# Mutating a minibinder against [ribosomal protein bS18]-alanine N-acetyltransferase

The target was [ribosomal protein bS18]-alanine N-acetyltransferase from Gammaproteobacteria.

Target sequence: MAVRAAVPGDEVELAALDSLVNPSPWTAEQFVDACREQEDRYECALVMVCDEQPEGFVVYSRVLDEACIHNIAIRPAMQGAGLGQLLLTAALARLREAGAARCYLEVRESNMAAIGFYRRLGFESGGVRRNYYTTAAGREDAVLMSRQLIEQEC

Starting minibinder: SREERLRELLERSYRIIAFLLEEQGSLEYQAGGRLYEIRSVDEIPDPKSVMLILNNPANLHRRMESAGDDRLLKNFDPKEARELIREFQRVLAE

A model of the two together, with the target as the first chain:
């Protein structure tokens, strides 16, 4: 089991993995930016691999000193073993090293398990975006969460 | 020049943001642990905020497209927004 950066060519497998867990799965085309190889990467992904098969991923971006988590997925059979925490912790470390001071994310108000997961990793609620997510019945609010990545200067 | 490049990026970005404001009435973004709302391009304080404002609809478009919901952002080009953010980062990091 290893964690690596996504590379060009990963898009189809990441989309297939996302389709197992995401109610609104990303297409391969929507993973293209996260799989790009470039010095000034805006959007990146980490992939957790076992025997060359992706078992999970996290997609994130950085805009100067502000960062955002966009999508995270663990293959259903591999859930419950702390792999999401490992992936997110690795992503946050990469973001801190790149100069991000704070990381933000949005999560469905109804997704209490994910909110709990993010809280355990140091994220705190900071507001609500009304009607942010699309659902079968219409729209759902997003809970906005963030955490600091850089220790405060003494 | 760096200044001319920044000005060009800002002009392209303001065109997109003004379009989005016409459609949505206001735009939101997060910075420094707070949520901000703007109702006109005149309210945007700096280039970092421009990038943060662009970044939100670029990611929302992906979410809406995946859900088959094109109502709010159907004339918005997320590829252009992402490229503007990349170019801004190069200029501002110098």
């Amino acid at each position: 089991m290893a964690v690596r950066a996504a590379v060009p060519g990963d898009e189809v497998e990441l989309a297939a993995l996302d389709s197992l867990v995401n109610p609104s799965p990303w297409t391969a085309e929507q993973f293209v930016d996260a799989c790009r190889e470039q010095e000034d990467r805006y959007e990146c992904a980490l992939v957790m691999v076992c025997d060359e098969q992706p078992e999970g991923f996290v997609v994130y971006s950085r805009v100067l000193d502000e960062a955002c988590i966009h999508n995270i997925a663990i293959r259903p059979a591999m859930q419950g073993a702390g792999l999401g925490q490992l992936l997110l912790t690795a992503a946050l470390a990469r973001l801190r090293e790149a100069g991000a001071a704070r990381c933000y994310l949005e999560v469905r108000e109804s997704n209490m398990a994910a909110i709990g997961f993010y809280r355990r990793l140091g994220f705190e609620s900071g507001g609500v975006r009304r009607n942010y997510y699309t659902t079968a019945a219409g729209r759902e609010d997003a809970v906005l969460m963030s955490r600091q990545l850089i220790e405060q200067e003494c | 020049s760096r200044e001319e490049r920044l000005r060009e990026l800002l002009e392209r970005s303001y065109r997109i943001i003004a379009f989005l404001l016409e459609e949505q009435g206001s735009l939101e973004y997060q910075a420094g642990g707070r949520l901000y709302e703007i109702r006109s391009v005149d309210e945007i304080p700096d280039p970092k905020s421009v990038m943060l404002i662009l970044n939100n609809p670029a990611n929302l478009h992906r979410r809406m497209e995946s859900a088959g919901d094109d109502r709010l952002l159907k004339n918005f080009d997320p590829k252009e927004a992402r490229e503007l953010i990349r170019e801004f980062q190069r200029v501002l990091a110098e």

All structures and outcomes here came from a prediction model rather than measurement, so real binding may differ.

## Round 1: K48H/R63M

K48H/R63M was predicted to diminish binding sharply compared with the starting design, which remained the reference (the best design so far, on which each round was built). In the binder's helix 2, K48 had rested against target L64 and formed salt bridges with D65 and E66, while binder R63 only grazed the target. The mutant could not be placed reliably. Histidine is shorter and mostly uncharged, so losing those bridges was a plausible cause, although neither mutation was tested alone.

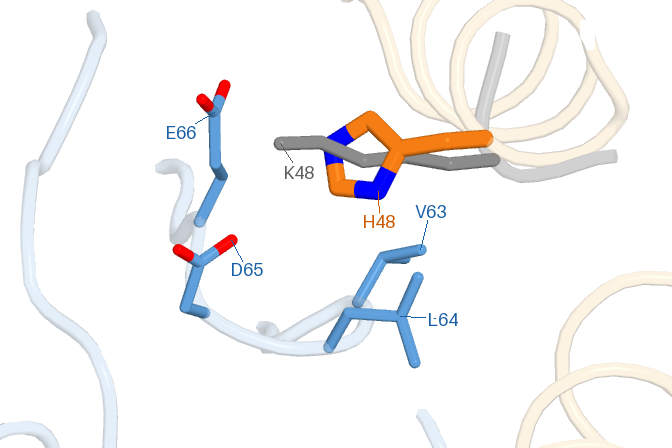
K48H beside target V63, L64, D65 and E66, with the old side chain in gray, the new one in orange and target residues in blue. Each close-up shows one of several predicted models, with close polar atoms joined by dashes; the text follows the consensus of the predictions, so the two can differ.

## Round 2: K48N/S66D/R82Y

Predicted binding was much weaker with K48N/S66D/R82Y, and no dependable pose emerged. Binder S66 had made no steady contact, but R82 in helix 3 had paired with target D33 and leaned on Y42. Replacing both K48 and R82 removed positive charges facing acidic residues, which probably cost the binder important anchors.

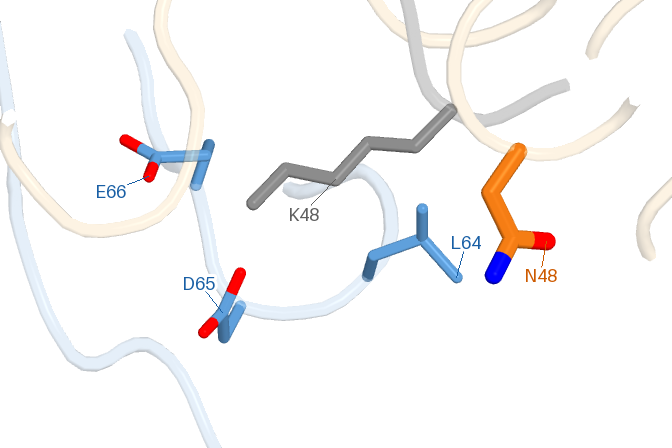
K48N next to target L64, D65 and E66.

## Round 3: M51W/R62L/S66Q

By the model, M51W/R62L/S66Q was far less likely to bind. In the reference, M51 lay against target V63 and L64, while binder R62 touched target W26, hydrogen-bonded to the backbone of target Q30 and paired with E43. Leucine could supply neither polar interaction, and tryptophan may have been too bulky. Without a trustworthy pose, these remained guesses, as did any role for S66Q.

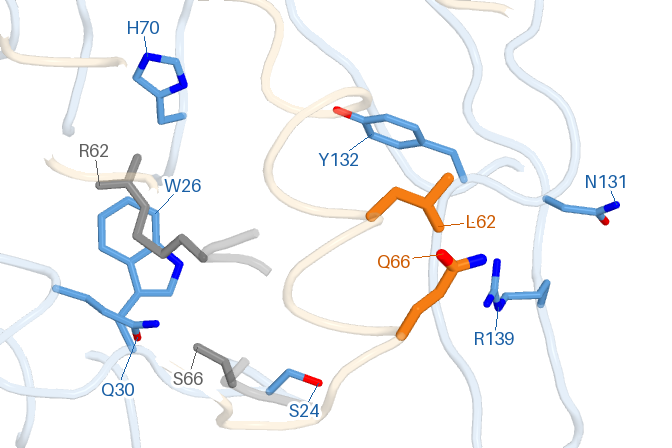
R62L and S66Q laid onto the earlier design's pose, with target residues including S24, W26 and Q30.

## Round 4: E28D/L92A

E28D/L92A left predicted binding about the same and was not kept. In the binder's strand 1, aspartate preserved the salt bridge to target R129, though the backbone hydrogen bond disappeared. In helix 3, A92 hardly reached target L64, and binder M51 also lost its contacts. Binder F88 now met L64, perhaps compensating.

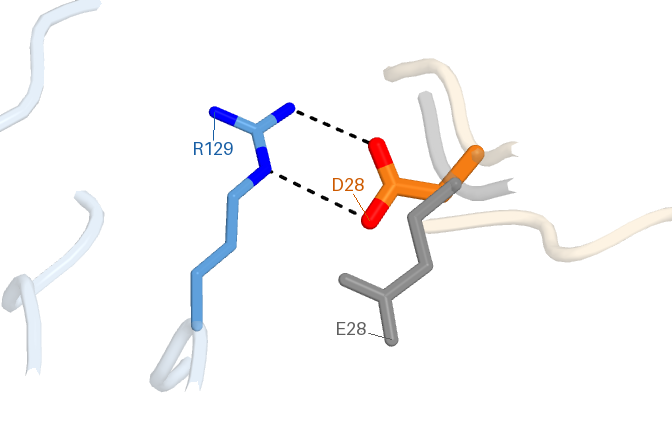
E28D beside target R129.

## Round 5: M51I/N59A

M51I/N59A was expected to reduce affinity greatly. Isoleucine retained contact with target V63 but not L64, and alanine gave up the contact N59 had made with target H70. Other helix 2 residues found new partners, yet binder K48 lost its salt bridges to D65 and E66. The shorter side chains may have let the helix settle less favorably.

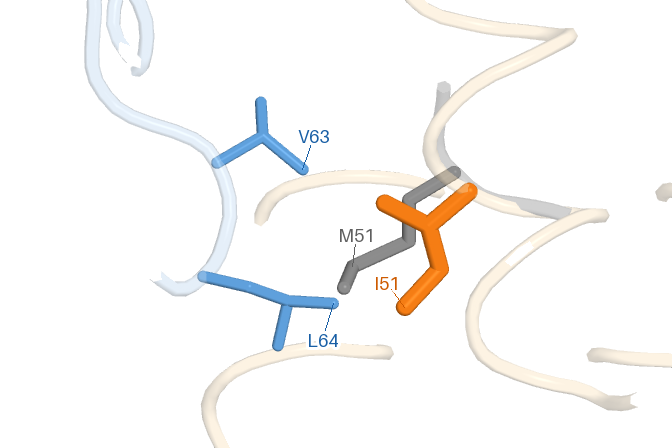
M51I with target V63 and L64.

## Round 6: E28Y/D69E

Predicted affinity was essentially unchanged by E28Y/D69E, so the reference stood. Tyrosine lay against target R129 in place of the salt bridge and backbone hydrogen bond, while binder loop position 69 had no steady contact either way. Aromatic rings often pack well against arginine, which may explain why the negative charge was dispensable.

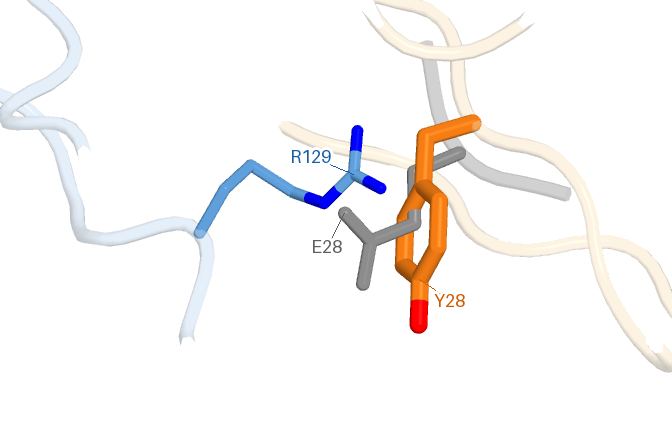
E28Y alongside target R129.

## Round 7: E28F/Q30R

With E28F/Q30R, predicted binding was far weaker, and the binder's placement became uncertain. Binder Q30 had packed against target Y104. Since position 28 had just tolerated an aromatic ring, suspicion fell on Q30R, which may have put a long, positive side chain too near target R129.

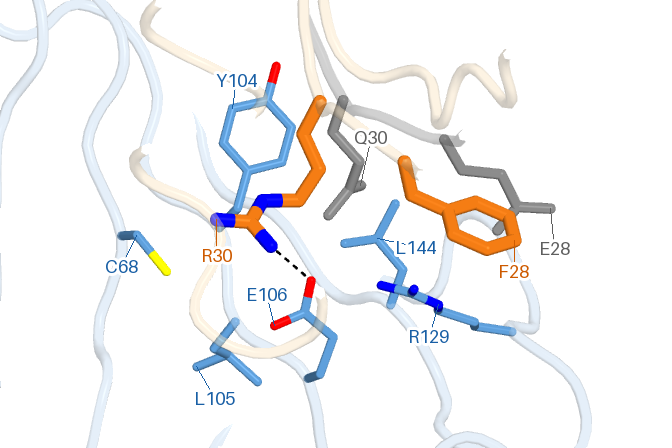
Q30R and E28F with target residues including Y104, E106 and R129.

## Round 8: K48R/L72P/R90E

K48R/L72P/R90E was predicted to diminish binding severely, leaving no reliable complex to inspect. K48R conserved the charge facing target D65 and E66, but R90E put an acid where the binder had formed a salt bridge with target D40. Binder L72 had no steady target contact, though proline could have distorted its loop. Any of the three might have contributed.

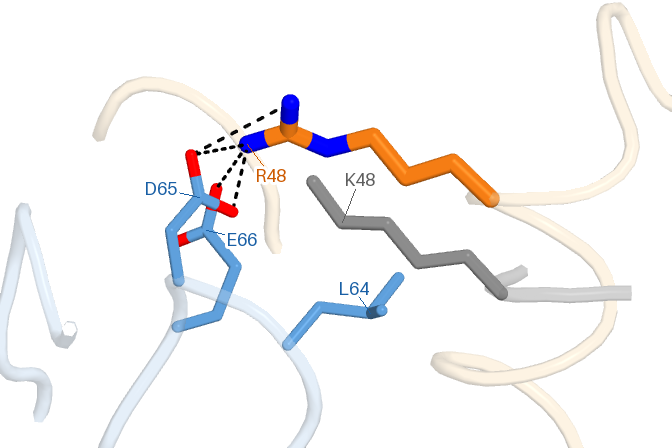
K48R near target L64, D65 and E66.

## Round 9: M51D/R71W

The model rated M51D/R71W much less likely to bind and found no convincing pose. Binder R71 had not engaged the target consistently, whereas M51 had covered target V63 and L64. Burying a charged aspartate against those nonpolar side chains would be costly, making M51D the likelier cause.

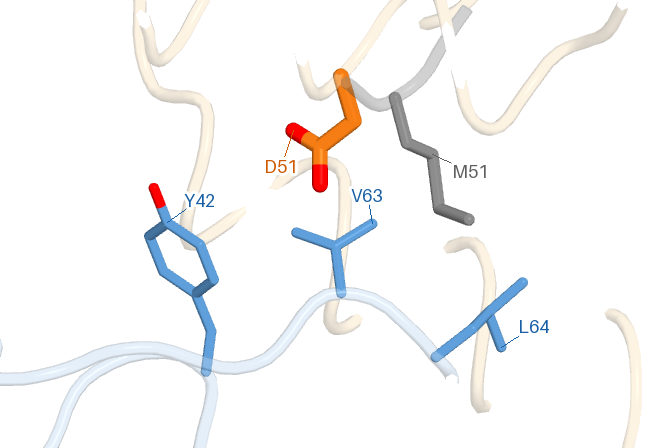
M51D laid onto the earlier design's pose, with target Y42, V63 and L64.

## Round 10: E28F/N55Q

E28F/N55Q was predicted to boost binding and became the reference. F28 traded the polar contacts with target R129 for packing, much as tyrosine had. In helix 2, Q55 kept asparagine's contacts with target Y42 and V63 and added a hydrogen bond to S61. Glutamine's extra reach plausibly helped, though it was not isolated. The result also strengthened the case against Q30R in round 7.

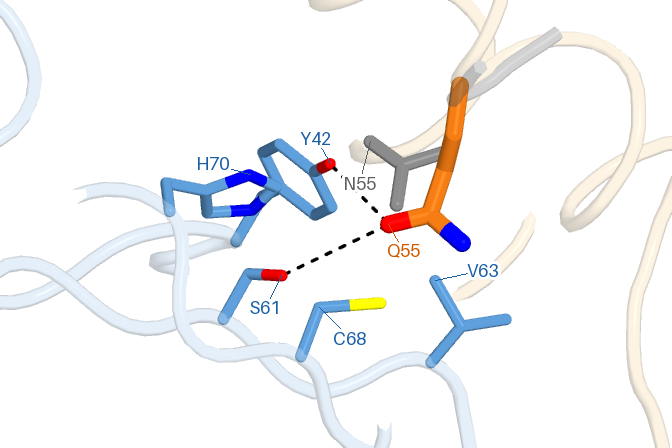
N55Q among target Y42, S61, V63, C68 and H70.

## Round 11: P47I/S66A

Adding P47I/S66A was expected to enhance affinity, and both mutations were carried forward. Binder S66 had only brushed target T134, whereas A66 sat against target S24 and W26. Alanine favors helices, and its methyl group probably suited the tryptophan surface. Elsewhere, binder N56 gained a hydrogen bond to target R129 and L60 met Y132, while a few contacts disappeared, including Q55 against V63. Binder position 47 had no steady partner before or after, so the contacts did not explain its role.

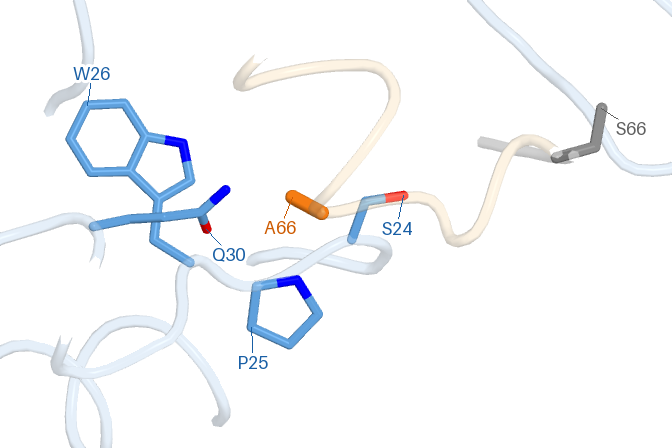
S66A with target S24, P25, W26 and Q30, the old binder laid onto the new pose.

## Round 12: N56D/N59R/L60R

Predicted binding was stronger with N56D/N59R/L60R, which became the reference. D56 turned the hydrogen bond with target R129 into a salt bridge. Where N59 had only hydrogen-bonded to target H70, R59 also packed against C68 and H70, bonded to the I69 backbone and paired with E106. Binder R60 kept leucine's contact with target Y132, but brought a like charge near R129.

Binder R63 exchanged its bridge to target E106 for a bond to the Y132 backbone, and loop residues D70 and R71 engaged target R139 and N131, respectively. Better charge pairing probably contributed, though no single mutation could take the credit.

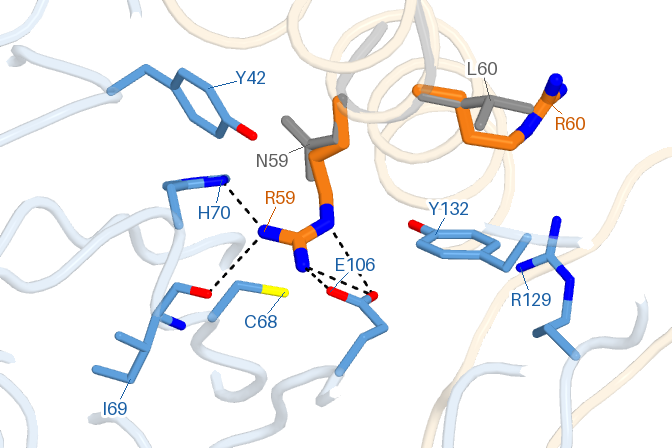
N59R and L60R with target residues including C68, H70, E106, R129 and Y132.

## Round 13: Q55I/D56N/R63P

Q55I/D56N/R63P was expected to reduce affinity steeply. I55 touched target V63 but could not make glutamine's hydrogen bonds to Y42 and S61, and N56 gave up the bridge to target R129. P63 lost arginine's contacts with target Y132 and Y133, and proline may also have disrupted helix 2. The pose shifted, with binder R59 losing its hold on C68 and I69.

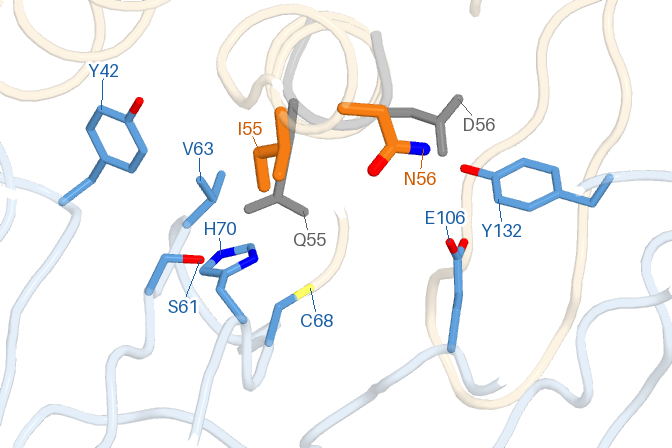
Q55I and D56N with target residues including Y42, S61, V63 and E106.

## Round 14: G32E/R59K

G32E/R59K made little difference to predicted binding and was not adopted. The binder's loop position 32 bonded to target E66 and Y104 through its backbone, which glutamate could still do. K59 lost arginine's hydrogen bonds but kept the packing against target H70 and the bridge to E106, suggesting that a long, positive side chain was the main requirement.

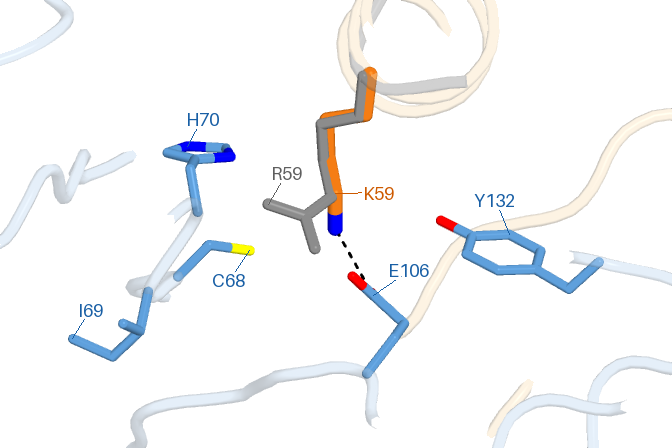
R59K among target C68, I69, H70, E106 and Y132.

## Round 15: R63S/A66G

R63S/A66G was less likely to bind, according to the model. Serine lost the contacts with target Y132 and Y133, and glycine those with S24 and W26. Binder A58 moved against Y132, but R59 lost its hydrogen bonds to target I69 and H70. Trimming both side chains probably loosened this end of helix 2.

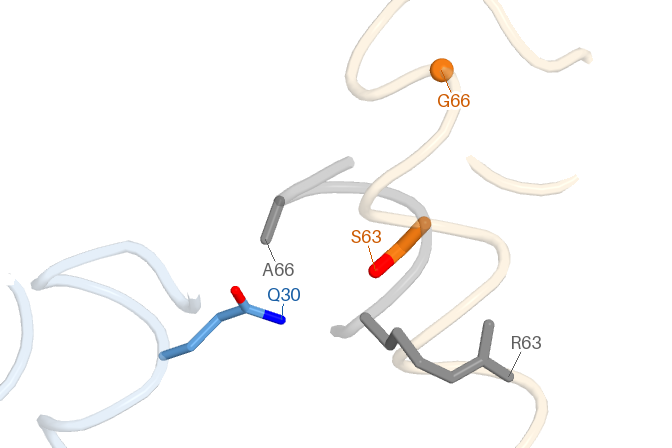
R63S and A66G with target Q30, the old binder laid onto the new pose.

## Round 16: R63W/D69N

Predicted binding was weaker for R63W/D69N. Tryptophan only skimmed target Q30, abandoning Y132 and Y133, while N69 lost the hydrogen bond that D69 now made to target T134 in the reference. The binder shifted, and R59 again lost its hydrogen bonds. Bulk alone apparently could not replace arginine at position 63, although D69N may have shared the blame.

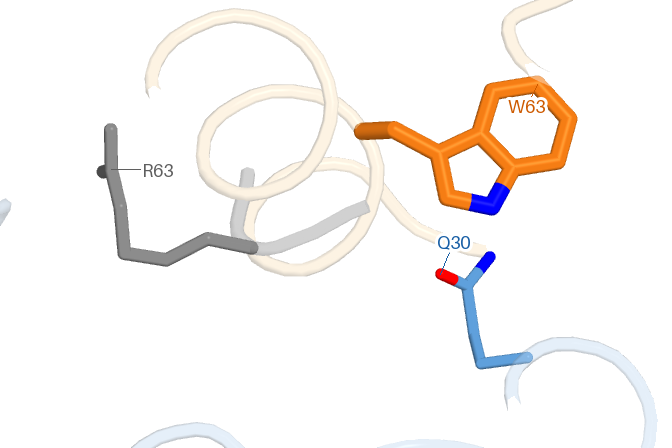
R63W with target Q30, the old binder laid onto the new pose.

## Round 17: R60K/R71Q

Expected affinity held roughly level with R60K/R71Q, leaving the reference in place. K60 no longer touched target Y132, and Q71 hydrogen-bonded to target R139 instead of the N131 backbone. Binder D69 took over from D70 in pairing with R139. Relief from like charges near target R129 and R139 may have balanced the lost contacts.

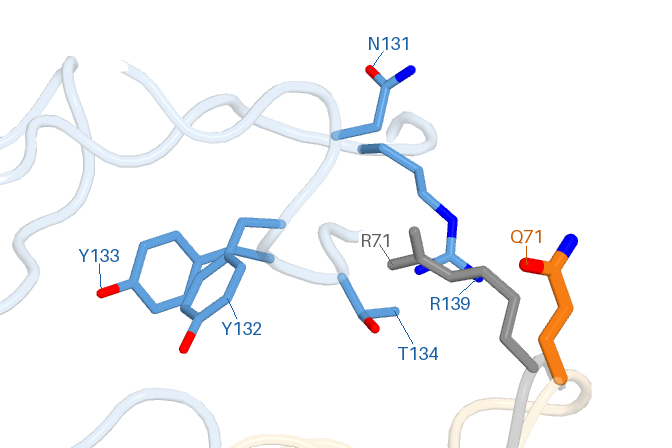
R71Q with target N131, Y132, Y133, T134 and R139.

## The final design

The best design came from round 12 and carried E28F/P47I/N55Q/N56D/N59R/L60R/S66A. Its predicted binding was far stronger than that of the starting design, and its interface was modelled with confidence.

Final sequence: SREERLRELLERSYRIIAFLLEEQGSLFYQAGGRLYEIRSVDEIPDIKSVMLILQDPARRHRRMEAAGDDRLLKNFDPKEARELIREFQRVLAE

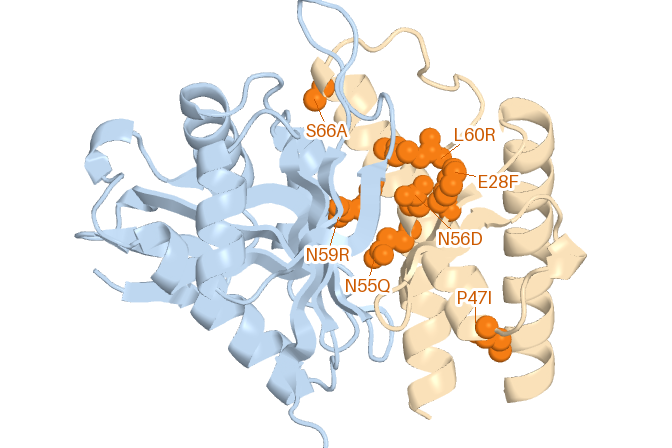
The whole final complex, with the target in pale blue, the binder in pale orange and side chains that differ from the start as orange spheres.

## What this target wanted from a binder

The predictions favored an interface centered on helix 2, with long, positive side chains meeting target acids: K48 at D65 and E66, arginine or lysine at 59 by E106, and R62 at E43. They also favored nonpolar M51 and L52 over target V63, Q55 bonding to Y42 and S61, acidic D56 facing R129, R63 against Y132 and Y133, and a small alanine at 66 beside W26.

Helix 3 added support, with R82 and R86 pairing with target D33, and R90 with D40. Binder Q30 and the backbone at 32 and 33 held target Y104. Position 28 accepted acidic or aromatic residues, and 32, 60, 71 and 92 each tolerated a substitution.

The predictions disfavored variants that replaced K48, M51, R62 or R63, removed helix 3's positive charges at 82 or 90, put arginine at 30, or introduced proline at 63 or 72. Those with isoleucine at 55, alanine at 59 or glycine at 66 also fell back. Because every round combined mutations, each of these single-position preferences remained an inference.